The target is a phage tail protein. The site addressed here is a surface of β-strands and neighboring loops, where small hydrophobic side chains lie between acidic ones.

Target sequence: MNQTQLENLTAFFTSNVPARAMKAFGSVVDEMEFVPAAKDLGLGQYRQAVIRYDAVLSWERFPYRLCPPQLLMSLMAAWLDEADRELLEEIGVTEADPQWDVSVADEETADIVLTVPMAEELVIREDEKGLIPWQGKRWSLVEPEIWTALTATVYGVDESGAPVGDAS

The starting design is a helical minibinder of 68 residues: SEDEETRRAYFMAMVILAKRAKAVGLPESLKVMKDAYDRAIGEGLSMEEAYEQAMEEFYELVEERRAQ

Structure prediction before any mutation:
């Protein structure tokens, strides 16, 4: 299974944040948008569009006395430094910086929300057995490559909806 | 557990509603959306259906305020 940028970022936090601070962590896609940005990529591949979305990550009751919130911010900065963000510029996204919302919940915890713009290429490849009919030919989806500076993780969802972890 | 999944799903729904209210500069809309969400849950609708109803009321509120 190939990973989206959200799945990659989610795995990055899961791998590097102490488990005690990840108990109520979640991540979702919000405001997904199909952006017309067609481009012939050569070698039988064609980009039909860019899929732009907000990655929303949240930590309910984050134990800030046991794990500094600055760790999350530092990890985000590290991820961004190695991420390929040129696609966002190409489609005209000017507010691509992560947005943080930290709200103290009590003397030991805070609710923390991170919003990060993301973009993925929607790419098809010529394939006689493909499900996509276009221009008198058949095409199939090209899956995203796994991308991470620190780990490579293949994520999937089995029939129960549980994440499929790395082979150990 | 089911309770932990339900709590996480509810929290994320509230996060998304708050994000939408902030984006349009209408913080009072969060209460409208939360009330609509909670009402739908109380009527037996799924969390997905409740979210959709909250968003529908949000868009109606935004349209009303822009008309003023």
């Amino acid at each position: 299974m190939n990973q989206t940028q959200l799945e990659n970022l989610t795995a990055f936090f899961t791998s590097n944040v102490p488990a005690r601070a990840m108990k109520a962590f979640g991540s979702v896609v919000d405001e997904m948008e199909f952006v017309p940005a067609a481009k012939d990529l050569g070698l039988g591949q064609y980009r039909q569009a860019v899929i732009r979305y907000d990655a929303v990550l949240s930590w309910e009751r984050f134990p800030y006395r046991l794990c500094p919130p600055q760790l999350l911010m530092s990890l985000m900065a590290a991820w961004l430094d190695e991420a390929d963000r040129e696609l966002l510029e190409e489609i005209g996204v000017t507010e691509a910086d992560p947005q943080w919302d930290v709200s103290v919940a009590d003397e030991e915890t805070a609710d923390i929300v991170l919003t990060v713009p993301m973009a993925e290429e929607l790419v098809i490849r010529e394939d006689e057995k493909g499900l996509i009919p276009w221009q008198g030919k058949r095409w199939s989806l090209v899956e995203p490559e796994i991308w991470t500076a620190l780990t490579a993780t293949v994520y999937g969802v089995d029939e129960s909806g549980a994440p499929v972890g790395d082979a150990s | 557990s089911e309770d932990e999944e339900t709590r996480r799903a509810y929290f994320m729904a509230m996060v998304i509603l708050a994000k939408r209210a902030k984006a349009v500069g209408l913080p009072e809309s969060l209460k409208v959306m939360k009330d609509a969400y909670d009402r739908a849950i109380g009527e037996g609708l799924s969390m997905e259906e409740a979210y959709e109803q909250a968003m529908e009321e949000f868009y109606e509120l935004v349209e009303e305020r822009r008309a003023q």

The binder's first helix lies across the site. In its middle, F11, M12, V15 and I16 cover a patch that includes the target's V28, V56, S58 and V113. On one side, binder R7 pairs with target E60; on the other, binder K19 and R20 meet an acidic cluster of target D30, E31 and D54.

Each mutant is made from the best design so far and compared with it. All structures and outcomes here are model predictions, untested in the lab.

## Mutant 1: F11S and M12Q

Together, F11S and M12Q score far below the starting design. Binder F11 rests against target S58, E60 and D111, while binder M12 lies along the target strand from G26 to V28. With serine and glutamine there, the model cannot place the binder reliably. Losing hydrophobic surface at the center of the interface is a likely cause, though the two edits cannot be weighed separately.

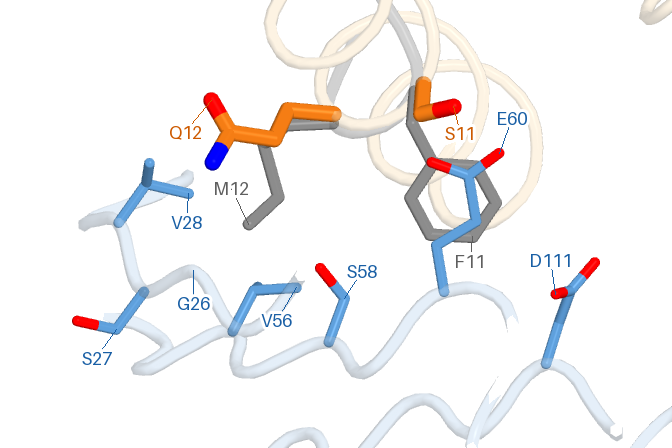
F11S and M12Q overlaid on the earlier pose near target V28, S58 and E60, with old side chains in gray, new ones in orange and target residues in blue. Each close-up shows one of several predicted models, with close polar atoms joined by dashes; the text counts only contacts that most of the models share.

## Mutant 2: R7D and R20E

The predicted effect of R7D with R20E is strongly negative. The original arginines form salt bridges, R7 with target E60 and R20 with target D30 and E31. Reversing both charges would set acid against acid on either side of the hydrophobic patch, which plausibly explains why no convincing complex emerges.

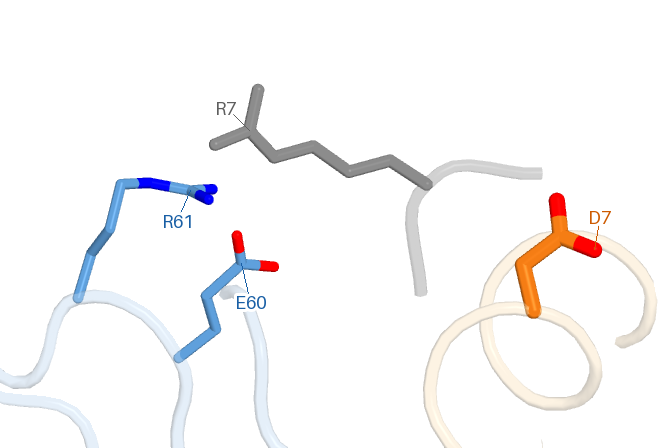
R7D overlaid on the earlier pose, beside target E60 and R61.

## Mutant 3: R7K and K19L

R7K and K19L are heavily disfavored by the calculation. Binder K19 does two jobs, pairing with the acidic cluster and laying its chain against target V56 and T115. Leucine offers packing but no charge, whereas lysine at position 7 keeps the charge with a shorter reach. K19L looks the more disruptive, but the docking is too uncertain to confirm that.

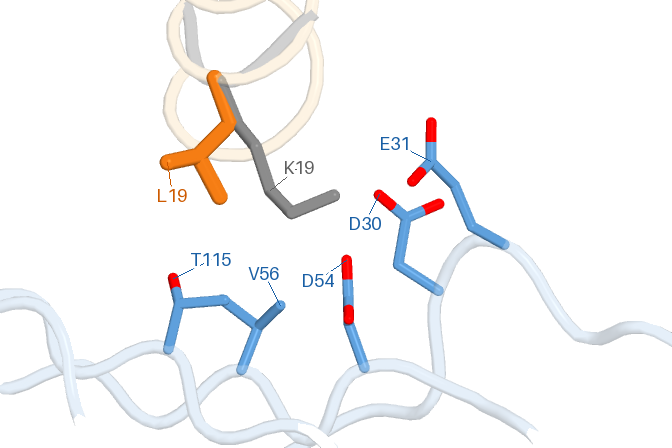
K19L superimposed on the earlier pose among target D30, E31, D54, V56 and T115.

## Mutant 4: R8H and I16A

Combining R8H with I16A is predicted to impair binding severely. Binder R8 only grazes target K23 and F25, while binder I16 sits against target D30 and V56. The mutant has no dependable placement. Alanine may leave a gap where the branched isoleucine fits, although histidine could contribute too.

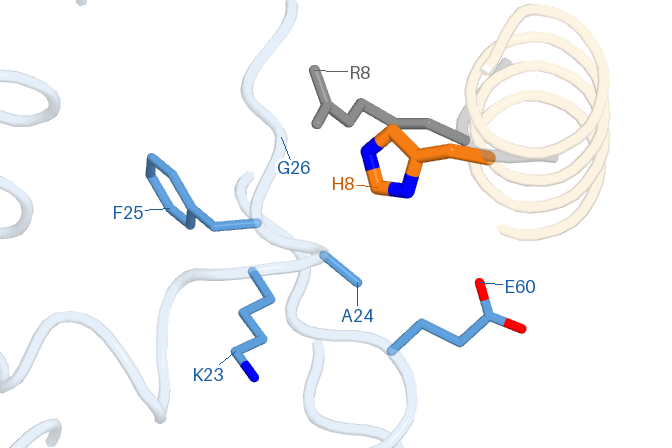
R8H on the earlier pose, near target K23, A24 and F25.

## Mutant 5: R7V and R20A

The mutant carrying R7V and R20A scores far below the start. Neither new side chain can replace the arginines' salt bridges to target E60, D30 and E31, and the binder's position becomes uncertain. Since these edits add no negative charge, simply removing the attraction may be enough to unsettle the complex.

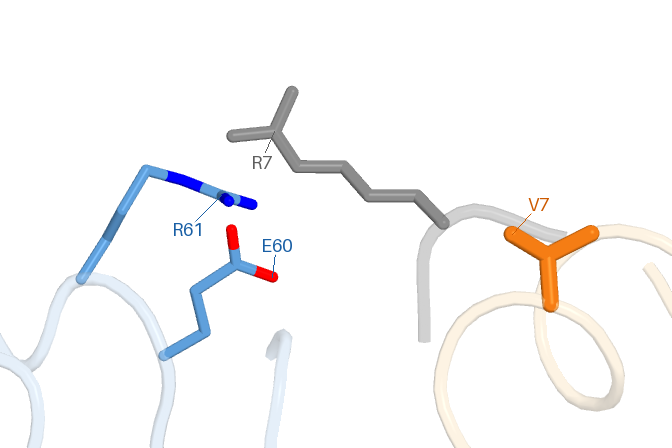
R7V laid over the earlier pose, with target E60 and R61.

## Mutant 6: R7N and R8Y

The calculation strongly disfavors R7N paired with R8Y. Asparagine is short and neutral, so it cannot reproduce the salt bridge to target E60. Tyrosine brings a bulky ring to a position that only brushes target K23 and F25. No reliable arrangement is found, perhaps because this end of the helix loses two positive charges at once.

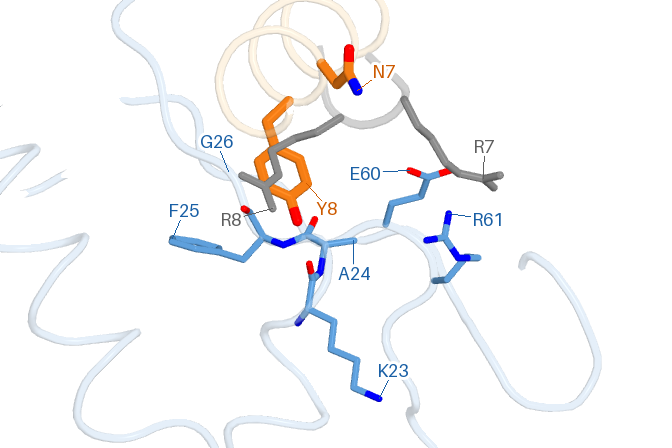
R7N and R8Y overlaid on the earlier pose near target K23, F25, E60 and R61.

## Mutant 7: F11M and R20N

F11M and R20N have a large negative predicted effect. Methionine remains hydrophobic but lacks the flat ring that lies against target S58, E60 and D111. Asparagine gives up the charge that pairs with target D30 and E31. Either loss could explain why the model no longer settles on a binding mode.

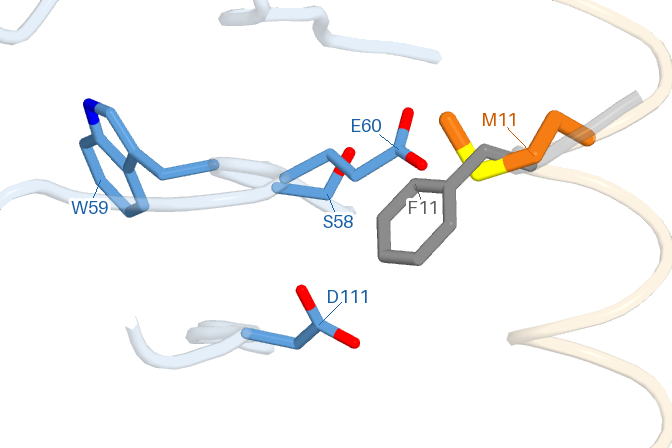
F11M on the earlier pose, next to target S58, W59, E60 and D111.

## Mutant 8: R7Q and K19M

With R7Q and K19M, binding is predicted to be greatly impaired. Both replacements are fairly long and flexible, but neither can form a salt bridge, whether to target E60 or to the acidic cluster. The binder cannot be docked with confidence, suggesting that a similar shape does not make up for the missing charges.

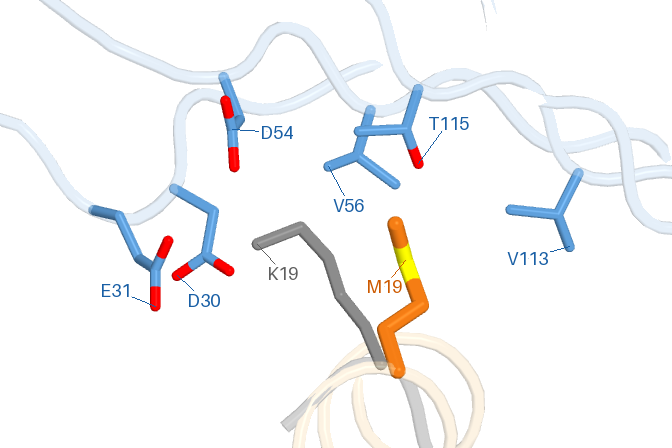
K19M superimposed on the earlier pose, with target D30, E31, D54 and V56.

## Mutant 9: R8K and K19R

R8K together with K19R scores above the starting design. Binder K8 now rests on target A24, where arginine made only glancing contact nearby. Binder R19 keeps the salt bridges to target D30 and D54 and the contact with V56, but lets go of E31 and T115. The binder also shifts, and its I16 and R20 stop packing against target V56 and E31, respectively.

Both edits preserve positive charge, which may be why they are tolerated, but this mix of gains and losses does not clearly explain the improvement. The mutant becomes the best design so far, and both edits carry forward.

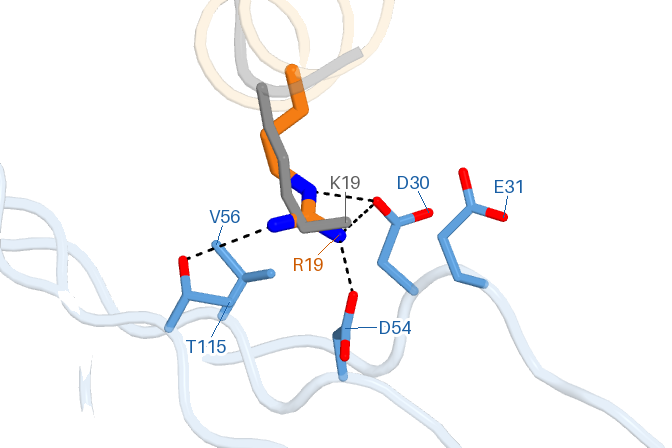
K19R among target D30, E31, D54, V56 and T115.

## Mutant 10: R19K and R20A

Against this new baseline, R19K with R20A is strongly disfavored by the calculation. Alanine removes the salt bridges from binder position 20 to target D30 and E31, and no trustworthy pose remains. Lysine at position 19 already fits the starting design, so suspicion falls mainly on R20A, although that edit is not tested alone.

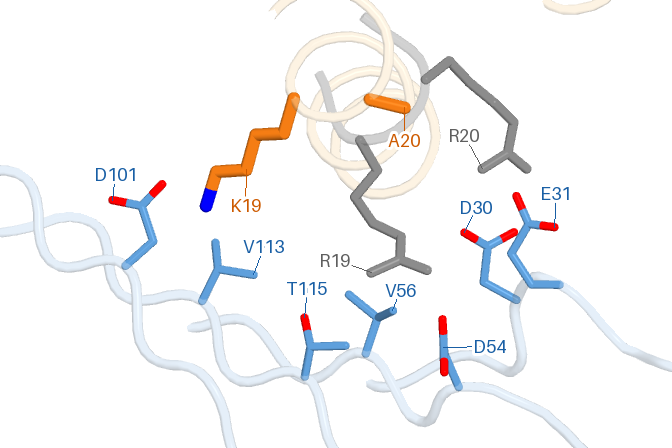
R19K and R20A overlaid on the earlier pose near target D30, E31, D54 and V56.

## Mutant 11: F11W and R20P

The predicted effect of F11W and R20P is sharply negative. Tryptophan may be too large for the space phenylalanine fills beside target S58, E60 and D111. Proline cannot pair with target D30 and E31, and it tends to disrupt helices because it lacks a backbone hydrogen bond donor. With the complex unresolved, both explanations stay open.

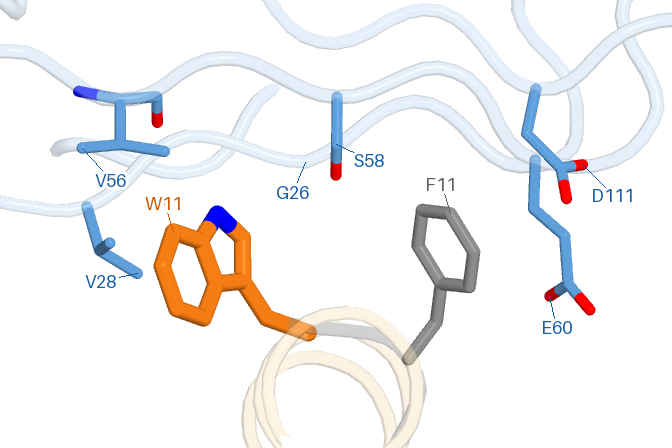
F11W laid over the earlier pose, with target V28, S58, E60 and D111.

## Mutant 12: R7Q and R20H

R7Q plus R20H scores far below the best design so far. Glutamine and histidine can form hydrogen bonds, but the first is neutral and the second usually is. They appear to be poor substitutes for arginines that pair with target E60, D30 and E31, and the binder again lacks a well-defined position.

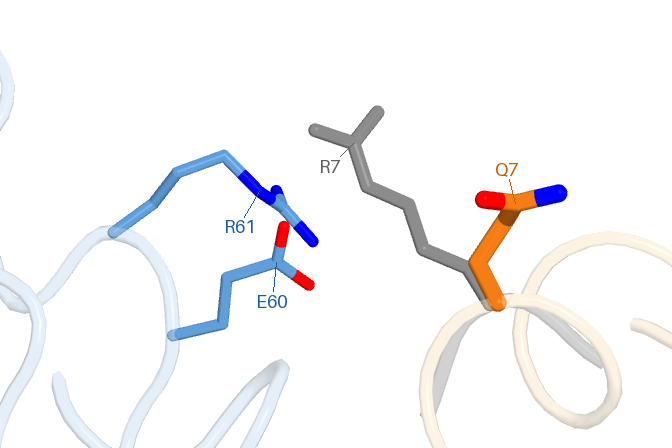
R7Q on the earlier pose, alongside target E60 and R61.

## Mutant 13: R19K and K31R

R19K and K31R are predicted to improve binding. The restored K19 again reaches target D30, E31 and D54 and lies against V56 and T115. On the binder's second helix, K31 had no consistent partner, whereas R31 forms a salt bridge with target D111 and hydrogen bonds with target S103, including its backbone.

Elsewhere, binder K34 gains packing and a salt bridge with target E60, and binder I16 returns to target V56. Salt bridges from binder E4 to target R61 and from binder R20 to target E31 disappear. Recruiting the second helix plausibly outweighs those losses, though the credit belongs to the pair. Both edits join K8 in the new best design so far.

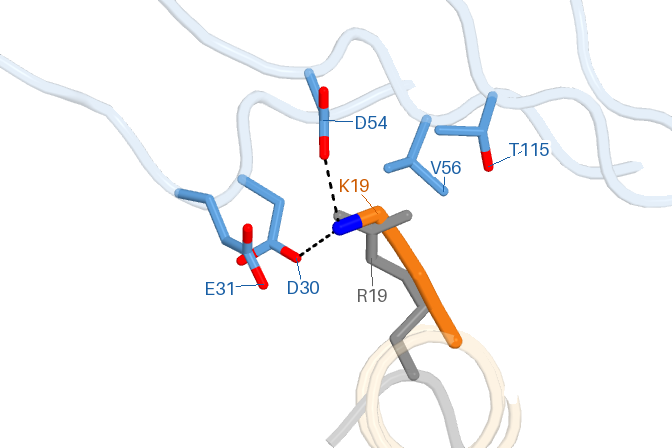
R19K with target D30, E31, D54, V56 and T115.

## Mutant 14: R7T and M12A

The calculation disfavors R7T with M12A by a wide margin. Threonine cannot keep the salt bridge to target E60, and alanine is probably too small to cover target G26, S27 and V28 as methionine does. The docking becomes unreliable, so the second helix apparently cannot compensate for these losses on the first.

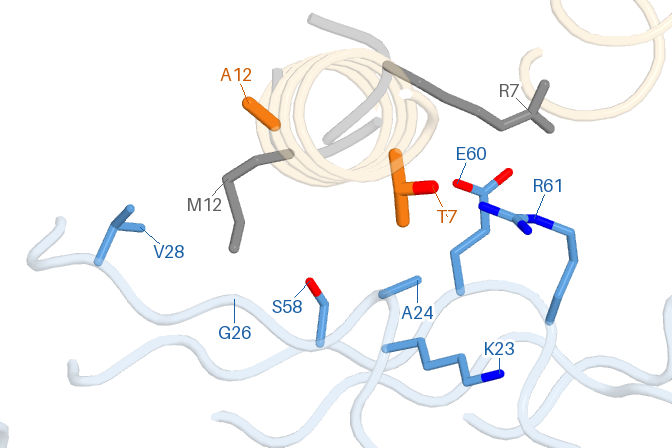
R7T and M12A overlaid on the earlier pose near target G26, V28, E60 and R61.

## Mutant 15: V15L and R31Y

For V15L and R31Y, the predicted effect is large and negative. Binder V15 sits against target V113, where the longer leucine might crowd the interface. Tyrosine lacks the charge that ties binder R31 to target D111 and may also miss the hydrogen bonds to target S103. The model offers no firm pose to distinguish these possibilities.

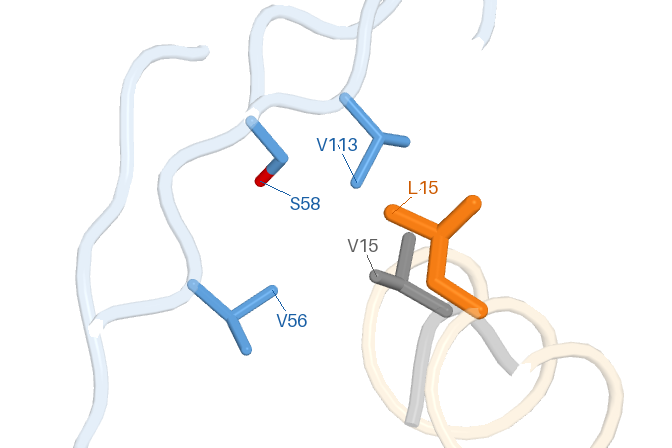
V15L beside target V56, S58 and V113.

## Mutant 16: F11Y and F58H

F11Y with F58H is predicted to impair binding substantially. Tyrosine adds a hydroxyl to the ring lying against target S58, E60 and D111, where it may not fit. Binder F58, on the third helix, has no lasting contact with the target, so histidine there might instead disturb the binder's own fold. The placement is uncertain, and the contacts cannot tell us which edit is responsible.

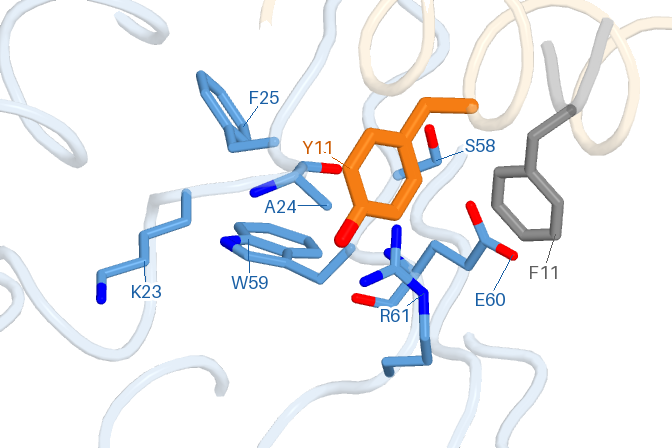
F11Y superimposed on the earlier pose, near target S58, W59, E60 and R61.

## Mutant 17: K8F and I16R

The K8F and I16R mutant scores far below the best design so far. Phenylalanine replaces a flexible, charged side chain at target A24 with a rigid ring. Arginine could in principle pair with target D30, but it also brings bulk and charge to isoleucine's hydrophobic contact with target V56. Either mismatch might account for the lack of a credible complex.

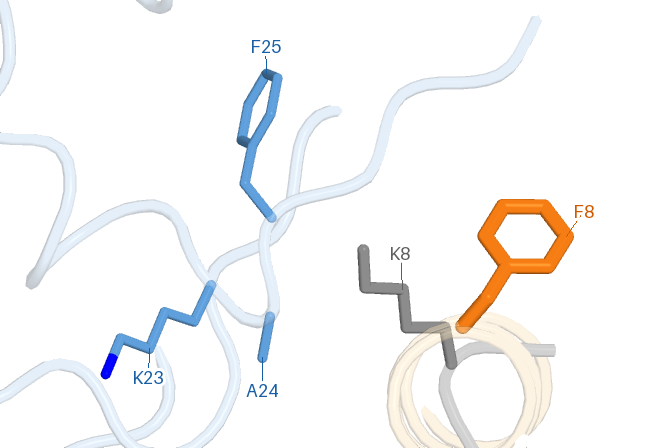
K8F laid over the earlier pose, with target K23, A24 and F25.

## Mutant 18: K19R and R31T

K19R combined with R31T is heavily disfavored by the calculation. The binder shifts, and its R19 pairs with target D30 and D54 and hydrogen bonds to T115, while its R20 regains target E31. However, binder T31 keeps none of arginine's links to target S103 and D111. Binder K34 also loses target E60, and binder I16 leaves target V56.

Arginine at position 19 is also present in mutant 9, which differs from this one only by having lysine at position 31. That points to threonine, and the disengaged second helix, as the likelier problem.

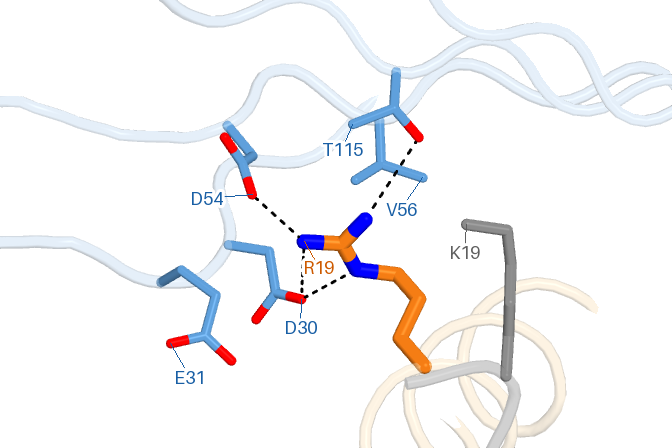
K19R near target D30, E31, D54, V56 and T115, with the earlier binder overlaid on the new pose.

## What the target wants

The best design overall is mutant 13, which scores far above the start. Because position 19 returns to lysine, its only net edits are R8K and K31R.

Final sequence: SEDEETRKAYFMAMVILAKRAKAVGLPESLRVMKDAYDRAIGEGLSMEEAYEQAMEEFYELVEERRAQ

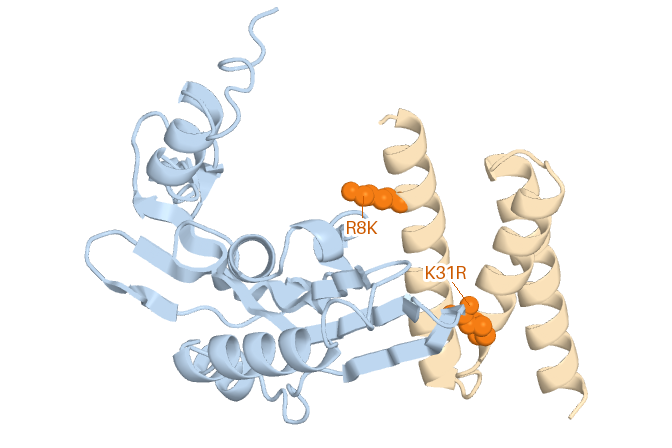
The whole final complex, with the target in pale blue, the binder in pale orange and the side chains changed by R8K and K31R as orange spheres.

The predictions favor a helix with a hydrophobic center and positive flanks. In the confidently modelled final interface, binder F11 lies against target S58, E60 and D111, and binder M12 follows target G26 to V28. Binder V15 meets target V113, and binder I16 covers target D30 and V56. On the flanks, binder R7 pairs with target E60, binder K8 touches target A24, and binder K19 and R20 engage the acidic cluster. Both lysine and arginine appear at position 19 in favored designs.

The calculation also favors long, positive side chains on the second helix, with R31 reaching target S103 and D111, and K34 pairing with target E60 and D111.

The predictions argue against neutralizing or reversing the charges at binder positions 7, 19, 20 and 31, and against shrinking, enlarging or adding polarity to the hydrophobic center. Because every mutant carries two edits, the evidence for this overall pattern is firmer than that for any single substitution.